Substitutions in a minibinder against a bacterial DUF2384 domain-containing protein

Target sequence: MPIAEKNRRAQVALEAFRRLAERWKLRIEDQEVLLATPRRTLYHWAERPESARPDRDKLERISYLLGILGGLAAVYGDNVRADEWLRRPNDAFGGQAPLERMLQGNVGDLAAVRAYVDRFAHVGW

Starting binder, 66 residues: DDEEMLQFLQNAARGLLKVYRSEIKQAEKKGNPEKVKKLKKELKELAKDFKEVMKELKEDAKRAEQ

Backbone model:
């Protein structure tokens, strides 16, 4: 596999994450937690995307986040409702908002929210 | 596993593009042409990037059939 192809895939993933962060109005502190990555590195990747080398953990985290975004888009035709869902307390997460659960910082927290969204996005319409 | 993760990113990215199309429609309804223009530019760039990733995944799948 050429290194240039792997770099392009990483660049596309990071660009998708930046757009997700804008849509969800994530503060830089939130972005640091969701990607387990210091803001200095996040700023560097934004300024020089061609040199970004996120490891497998970062790509896995982005994958869960984009899955959550995609699942919410499938259920809601309205970004305001998707945004409210992220911030509204939810009994499935012990009364925390889904975003608060994601901000606990482990990959497993992202996976749990993604799994919940996948169930209601596919189950019952 | 890397191919599964990239396929997932591809599928999730289609959700992001769908969100952009919805937002463009809403911005048109509200008569906000500057927001429409910005969103259309972003959608075009994202669609191009994801189309290139989809092409690469197809080529990788062909190589794996050996």
């Amino acid at each position: 596999m050429p290194i240039a192809e792997k770099n392009r895939r990483a660049q596309v993933a990071l660009e998708a994450f930046r757009r997700l962060a804008e849509r969800w109005k994530l503060r830089i502190e939130d972005q640091e937690v969701l990607l387990a990555t210091p803001r200095r590195t996040l700023y560097h990747w934004a300024e020089r995307p061609e040199s970004a080398r996120p490891d497998r953990d970062k790509l896995e985290r982005i994958s869960y986040l984009l899955g959550i975004l995609g699942g919410l888009a499938a259920v809601y035709g309205d970004n305001v409702r998707a945004d409210e869902w992220l911030r509204r307390p939810n009994d499935a997460f012990g009364g925390q908002a889904p975003l608060e659960r994601m901000l606990q910082g482990n990959v497993g927290d992202l996976a749990a929210v993604r799994a919940y969204v996948d169930r209601f996005a596919h189950v019952g319409w | 596993d890397d191919e599964e993760m990239l396929q997932f990113l591809q599928n999730a990215a289609r959700g992001l593009l769908k969100v952009y199309r919805s937002e463009i429609k809403q911005a048109e309804k509200k008569g906000n042409p500057e927001k429409v223009k910005k969103l259309k530019k972003e959608l075009k760039e994202l669609a191009k990037d994801f189309k290139e990733v989809m092409k690469e995944l197809k080529e990788d799948a062909k190589r794996a059939e050996q």

The site was mostly helical. It combined nonpolar target residues (Val12, Ala13, Ala16, Leu59, Leu66) with arginines (Arg8, Arg9, Arg19, Arg23) and a loop around Gly77. The binder laid two helices across it. All structures and binding effects were computed, and none was measured. Each trial modified the best design so far, called the working design.

1. Phe8→Ile/Val19→Ala/Lys29→Arg changed the binder's first helix. Phe8 had rested on target Ser63 and Val19 on target Arg23 and Ala73, while Lys29 had no lasting contact. Computed against the starting binder, the outcome was strongly positive for binding, and the variant became the working design. Ile8 added a backbone hydrogen bond to target Ser63, Ala19 met target Leu69, and Arg29 grazed target Gly77. Smaller side chains may have let the helix sit closer, though no substitution was isolated.

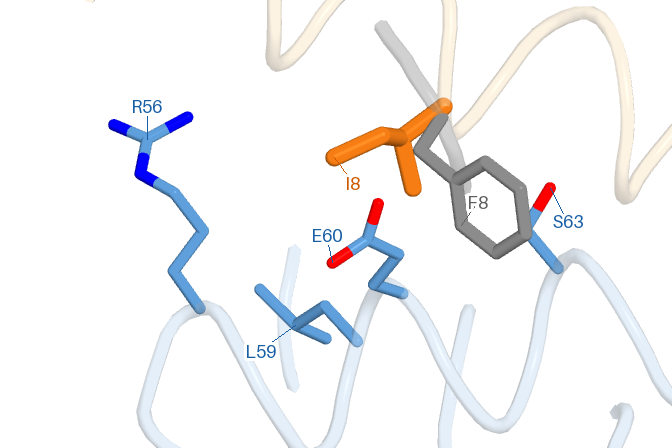
Phe8→Ile near target Arg56, Leu59, Glu60 and Ser63, with the old side chain gray, the new one orange and the target's residues blue. Throughout, dashed lines are the polar contacts of just the one model drawn; the description keeps to bonds found in a majority of the models.

2. Leu46→Glu/Val53→Gln changed the second helix, where Leu46 had touched target Arg19 and Val53 had covered target Arg8, Arg9 and Val12. According to the prediction, the pair made the binder far worse at holding the target, and it was dropped. No reliable bound arrangement emerged. Polar groups probably suited this partly nonpolar face poorly, despite the nearby arginines.

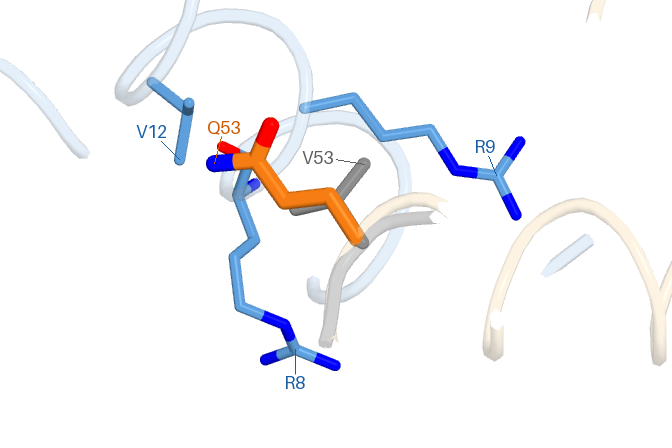
Val53→Gln overlaid on the earlier pose, with target Arg8, Arg9 and Val12.

3. Met5→Glu/Ala19→Ser/Tyr20→Leu replaced the residues lying against target Leu59, Leu69 and Arg19, respectively; Tyr20 had also hydrogen-bonded to that arginine. The variant was predicted to bind worse and was set aside. Glu5 only brushed target Arg56 and Leu59, Ser19 stayed on target Leu69, and Leu20 lost steady contact. Exchanging methionine for a charge beside a leucine was one plausible cost.

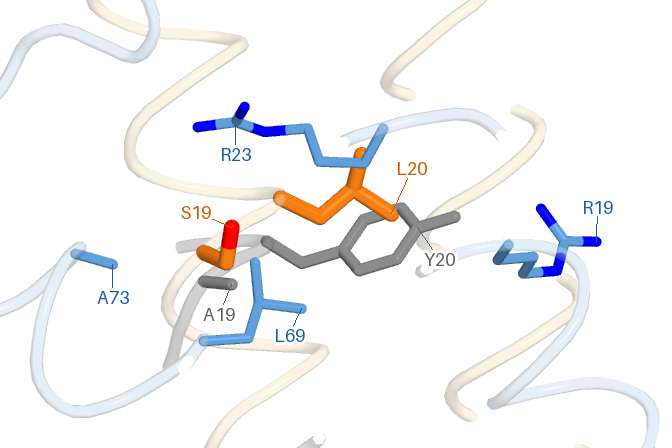
Ala19→Ser and Tyr20→Leu with target Arg19, Arg23, Leu69 and Ala73.

4. Glu4→Arg/Ala12→Met altered a salt bridge to target Arg56 and a small contact with target Leu66. The computed outcome was strongly positive for binding relative to the working design, and both substitutions were carried forward. Arg4 paired with target Glu60, while Met12 reached across target Ala13, Leu59, Ile62, Ser63 and Leu66. The long, flexible methionine seemed to fill a hydrophobic hollow that alanine had left open, although the two changes were not separated.

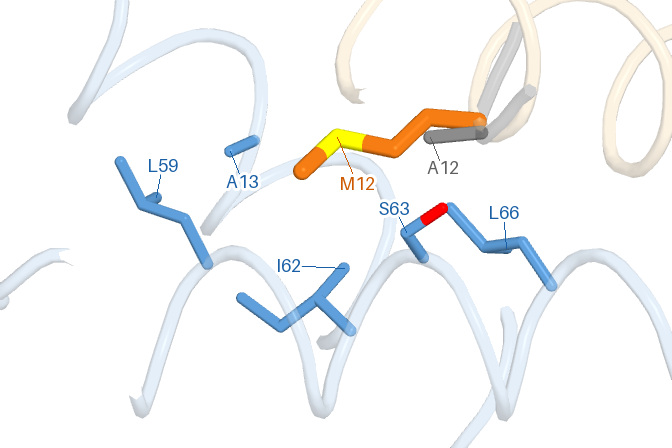
Ala12→Met among target Ala13, Leu59, Ile62, Ser63 and Leu66.

5. In Asp1→Glu/Gly15→Ile, the terminal Asp1 had skimmed target Arg56, and Gly15 had lightly touched target Leu66 and Gly70. The prediction made this binder much worse at holding the target, so it was discarded. The complex could not be modelled with confidence. Glycine allows helices to approach closely, and a branched isoleucine there seemed a likelier obstacle than the conservative change at the terminus.

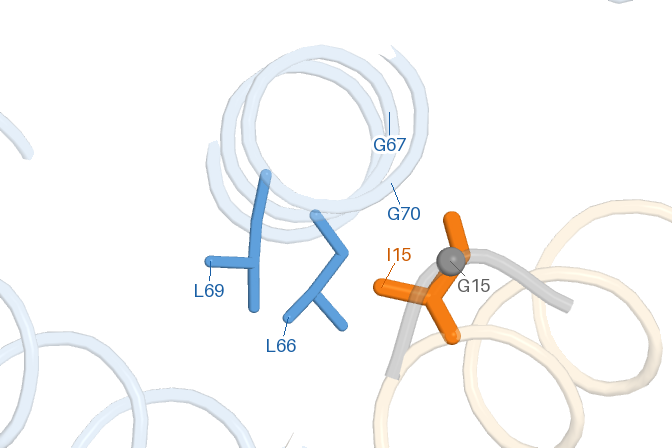
Gly15→Ile beside target Leu66, Gly67, Leu69 and Gly70.

6. Leu9→Tyr/Leu46→Phe/Asp49→Lys involved both helices. Leu9 had leaned on target Arg9, Leu46 had by now only a faint contact with target Glu15, and Asp49 had adjoined target Val12. The variant was predicted to bind better and became the working design. Tyr9 hydrogen-bonded to the backbone of target Arg9 and extended to target Ala13 and Leu59. Phe46 covered target Glu15 and Ala16, and Lys49 formed a salt bridge with that glutamate. Broader aromatic coverage and better charge pairing could each have contributed.

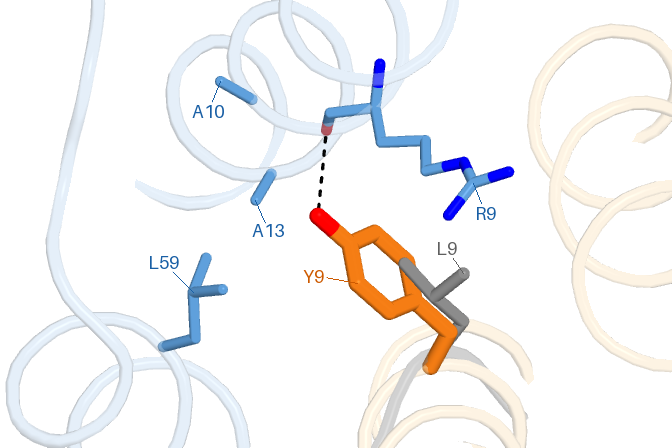
Leu9→Tyr with target Arg9, Ala10, Ala13 and Leu59.

7. Lys18→Val/Arg29→Asn/Glu56→Arg came next. Lys18 had lain over target Gly70, and Arg29 had hydrogen-bonded to the backbone of target Gly77. Glu56 had formed salt bridges with target Arg8 and Arg9 while close to the like-charged target Glu5. Computed against the working design, the outcome was flat for binding, and nothing was kept. Val18 preserved its contact, Asn29 lost the loop, and Arg56 paired with target Glu5. This mixed-charge patch apparently offered a partner for either sign.

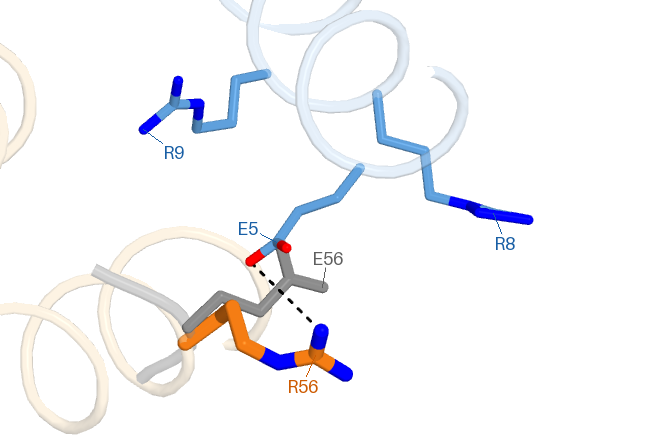
Glu56→Arg facing target Glu5, Arg8 and Arg9.

8. Met5→Phe/Leu16→Gln/Ala19→Arg changed nonpolar residues along the first helix. Met5 had contacted target Arg56 and Leu59, Leu16 target Ala16 and Leu66, and Ala19 target Leu69. According to the prediction, the binder became far worse at holding the target, and the set was rejected. No dependable pose was found. Burying a polar glutamine or crowding arginine into an alanine's space could explain this, and the part played by Phe5 remained unknown.

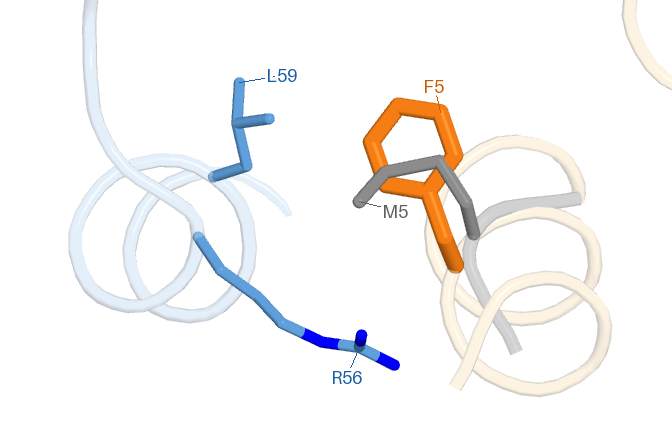
Met5→Phe overlaid on the earlier pose, with target Arg56 and Leu59.

9. Arg4→Glu/Ala19→Ser revisited two positions. Arg4 now sat against the like-charged target Arg56, and Ala19 against target Leu69. The variant was predicted to bind about as well, leaving the working design unchanged. Glu4 regained its salt bridge to target Arg56, and Ser19 stayed on target Leu69 while hydrogen-bonding to target Arg23. Tolerance of this reversal suggested that Met12 had mattered more than Arg4 in trial 4.

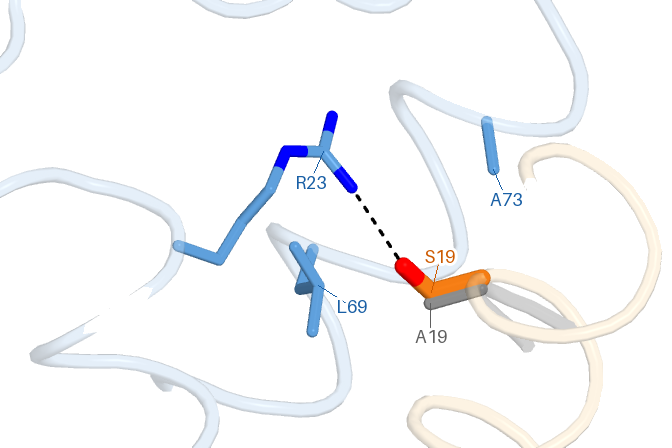
Ala19→Ser near target Arg23, Leu69 and Ala73.

10. In Tyr20→Leu/Met54→Ile/Leu57→Ile, Tyr20 had hydrogen-bonded to target Arg19, Met54 had no regular partner, and Leu57 had rested on target Arg9. The computed comparison was flat for binding, and the variant was not adopted. Leu20 scarcely reached target Arg19, but binder Glu42 settled against that arginine, perhaps compensating. Ile54 and Ile57 behaved like their predecessors. With Ser19 and Leu20 each tolerated in another combination, Met5→Glu became the main suspect in trial 3.

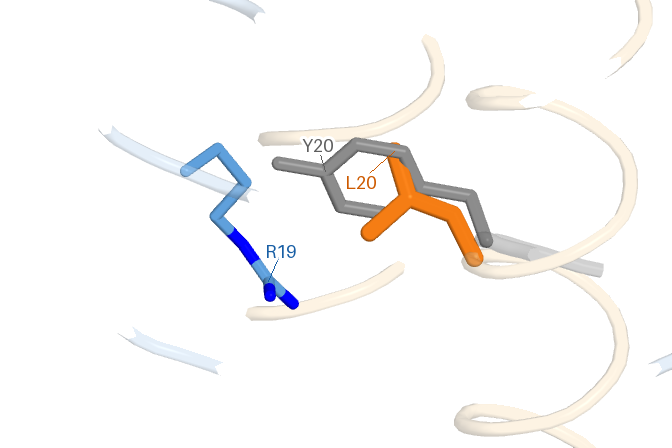
Tyr20→Leu beside target Arg19.

11. Gln26→Phe/Phe50→Leu/Leu57→Met followed. Gln26 had lain along target Gly77, Asp78 and Asn79, hydrogen-bonding to the asparagine's side chain and backbone. Phe50 had spanned target Val12 and Ala16, and Leu57 had touched target Arg9. The prediction left the binder worse at holding the target, and the changes were dropped. Phe26 stayed on the loop without those hydrogen bonds, Leu50 no longer reached target Ala16, and Met57 kept its contact. Binder Tyr20 and Glu23 also lost their bonds to target Arg19. Lost polar bonds and reduced nonpolar cover were both plausible causes.

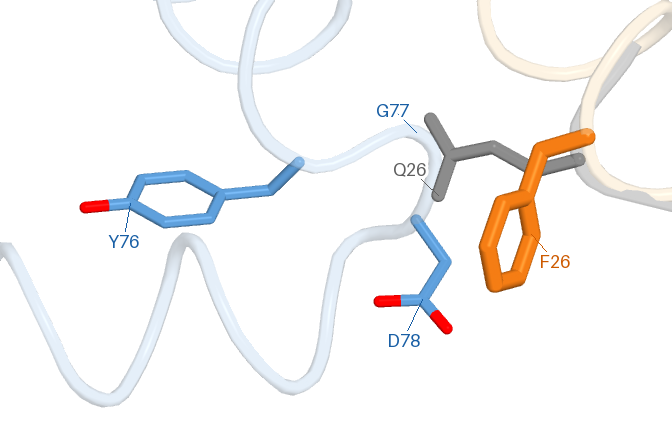
Gln26→Phe near target Tyr76, Gly77 and Asp78, with the old binder overlaid on the new pose.

12. Met12→Glu/Glu23→Lys/Glu56→Pro replaced the methionine in the hydrophobic hollow, the glutamate bridging target Arg19 and Arg23, and the glutamate bridging target Arg8 and Arg9. The variant was predicted to bind far worse and was discarded. Its placement on the target was uncertain. A buried charge, a lysine facing arginines and a proline within a helix were each potentially disruptive, so no single cause could be assigned.

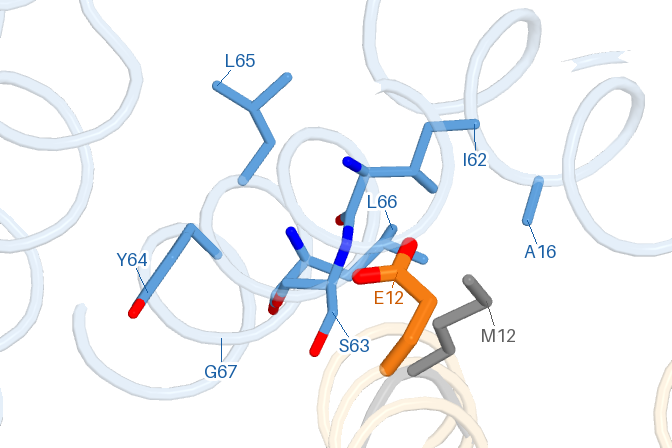
Met12→Glu overlaid on the earlier pose, with target Ala16, Ile62, Ser63 and Leu66.

13. Arg4→Lys/Glu23→Asp conserved both charges. Arg4 had adjoined target Arg56, and Glu23 had paired with target Arg19 and Arg23. Computed against the working design, the outcome was neutral for binding, and neither was retained. Lys4 sat much as arginine had, while the shorter Asp23 paired only with target Arg23. That remaining salt bridge appeared to suffice.

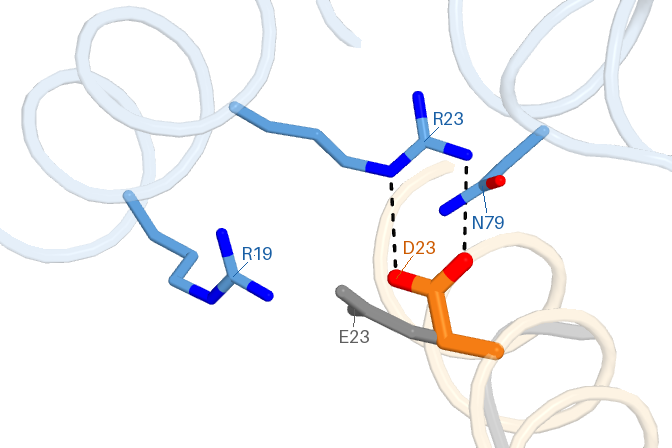
Glu23→Asp with target Arg19, Arg23 and Asn79.

14. Asn11→Thr/Arg14→Lys altered the edge of the interface, where Asn11 had grazed target Ser63 and Arg14 had no consistent contact. According to the prediction, the binder was no better or worse at holding the target, and the working design stood. Thr11 rested more fully on target Ser63, and Lys14 remained free. These peripheral positions probably contributed little.

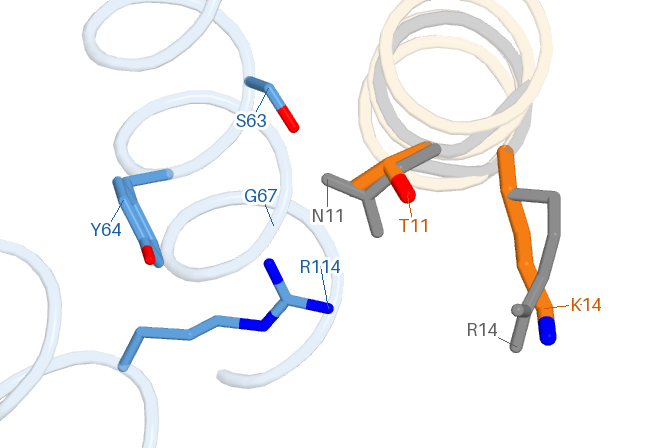
Asn11→Thr and Arg14→Lys near target Ser63, Tyr64, Gly67 and Arg114.

15. Arg4→Asp/Phe46→Ile replaced the arginine beside target Arg56 and the ring over target Glu15 and Ala16. The variant was predicted to bind about equally well and was not carried forward. Asp4 formed a salt bridge with target Arg56, and Ile46 lay against target Glu15 and Arg19. Position 4 again seemed indifferent to the sign of its charge, and position 46 appeared not to require a ring.

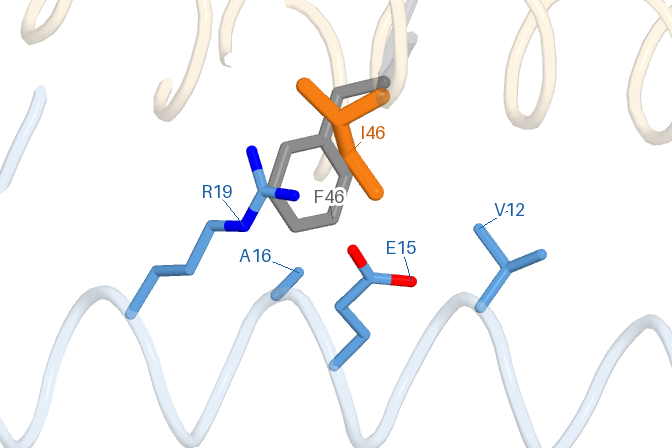
Phe46→Ile with target Val12, Glu15, Ala16 and Arg19.

16. In Asn11→Asp/Phe46→Ile/Lys49→His, Asn11 had brushed target Ser63, Phe46 had covered target Glu15 and Ala16, and Lys49 had touched target Val12 while pairing with target Glu15. The computed outcome was again flat for binding, so the working design was unchanged. Asp11 stayed peripheral, and Ile46 contacted target Glu15, Ala16 and Arg19. His49 gave up the salt bridge but met target Ile3, Arg8 and Val12, hydrogen-bonding to the arginine. The new contacts may have offset the loss.

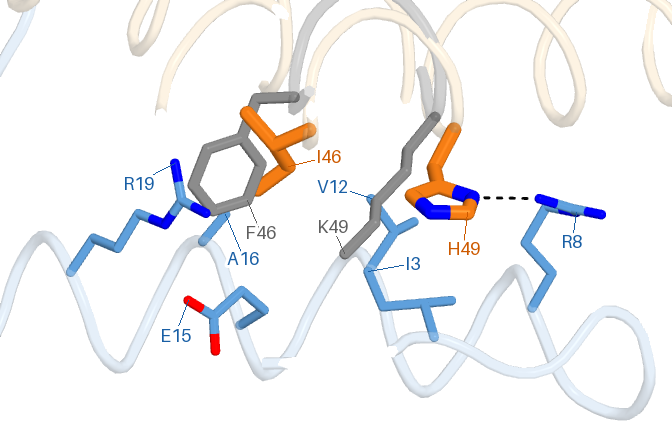
Phe46→Ile and Lys49→His with target Ile3, Arg8, Val12, Glu15, Ala16 and Arg19.

17. Met5→Leu/Lys18→Arg changed the residue against target Arg56 and Leu59 and the one over target Gly70. The prediction showed the binder holding the target about as well as before, and the pair was not kept. Leu5 made only light contact with target Arg9, Arg56 and Leu59, while Arg18 extended from target Gly70 to Ala74. Leucine's looser fit seemed tolerable, perhaps because it remained nonpolar.

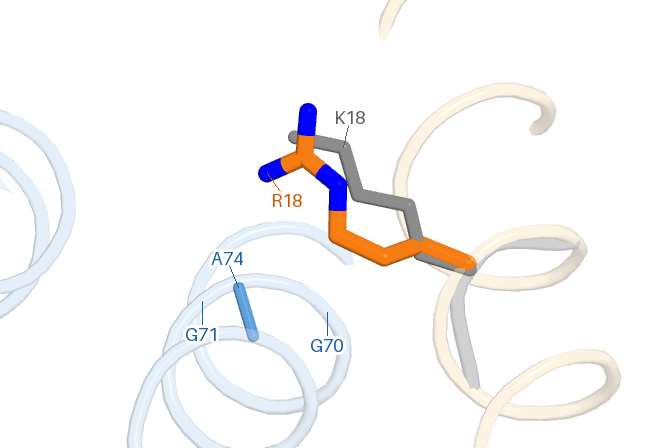
Lys18→Arg near target Gly70, Gly71 and Ala74.

The best design overall came from trial 6 and carried Glu4→Arg/Phe8→Ile/Leu9→Tyr/Ala12→Met/Val19→Ala/Lys29→Arg/Leu46→Phe/Asp49→Lys. It was predicted to bind far better than the starting binder, with a confidently modelled interface.

Final sequence: DDERMLQIYQNMARGLLKAYRSEIKQAERKGNPEKVKKLKKELKEFAKKFKEVMKELKEDAKRAEQ

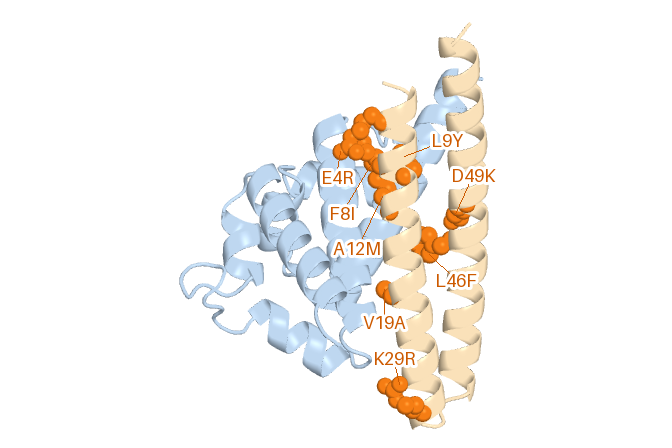
The whole final complex, with the target pale blue, the binder pale orange and the side chains that differ from the start as orange spheres.

Although substitutions were always tested in groups, the predictions favored a largely nonpolar core. On the binder's first helix, this meant Met12 in the hollow between target Ala13, Leu59, Ile62 and Leu66, flanked by Ile8, Tyr9, Leu16 and a nonpolar residue at position 5. Small residues were favored at binder positions 15 (glycine) and 19 (alanine or serine). On the second helix, phenylalanine or isoleucine at 46, Phe50 and Val53 covered the target surface around Val12, Glu15 and Ala16.

Around that core, the predictions favored an acidic residue at binder position 23 facing target Arg23, and Gln26 hydrogen-bonding to target Asn79. Binder positions 4 and 56 accepted either charge, and 11, 14, 18 and 49 tolerated the alternatives tried. The changes to avoid, as inferred from the variants predicted to bind worse, were polar or charged side chains in the core, bulk at 15 or 19, a positive charge at 23 and proline within the second helix.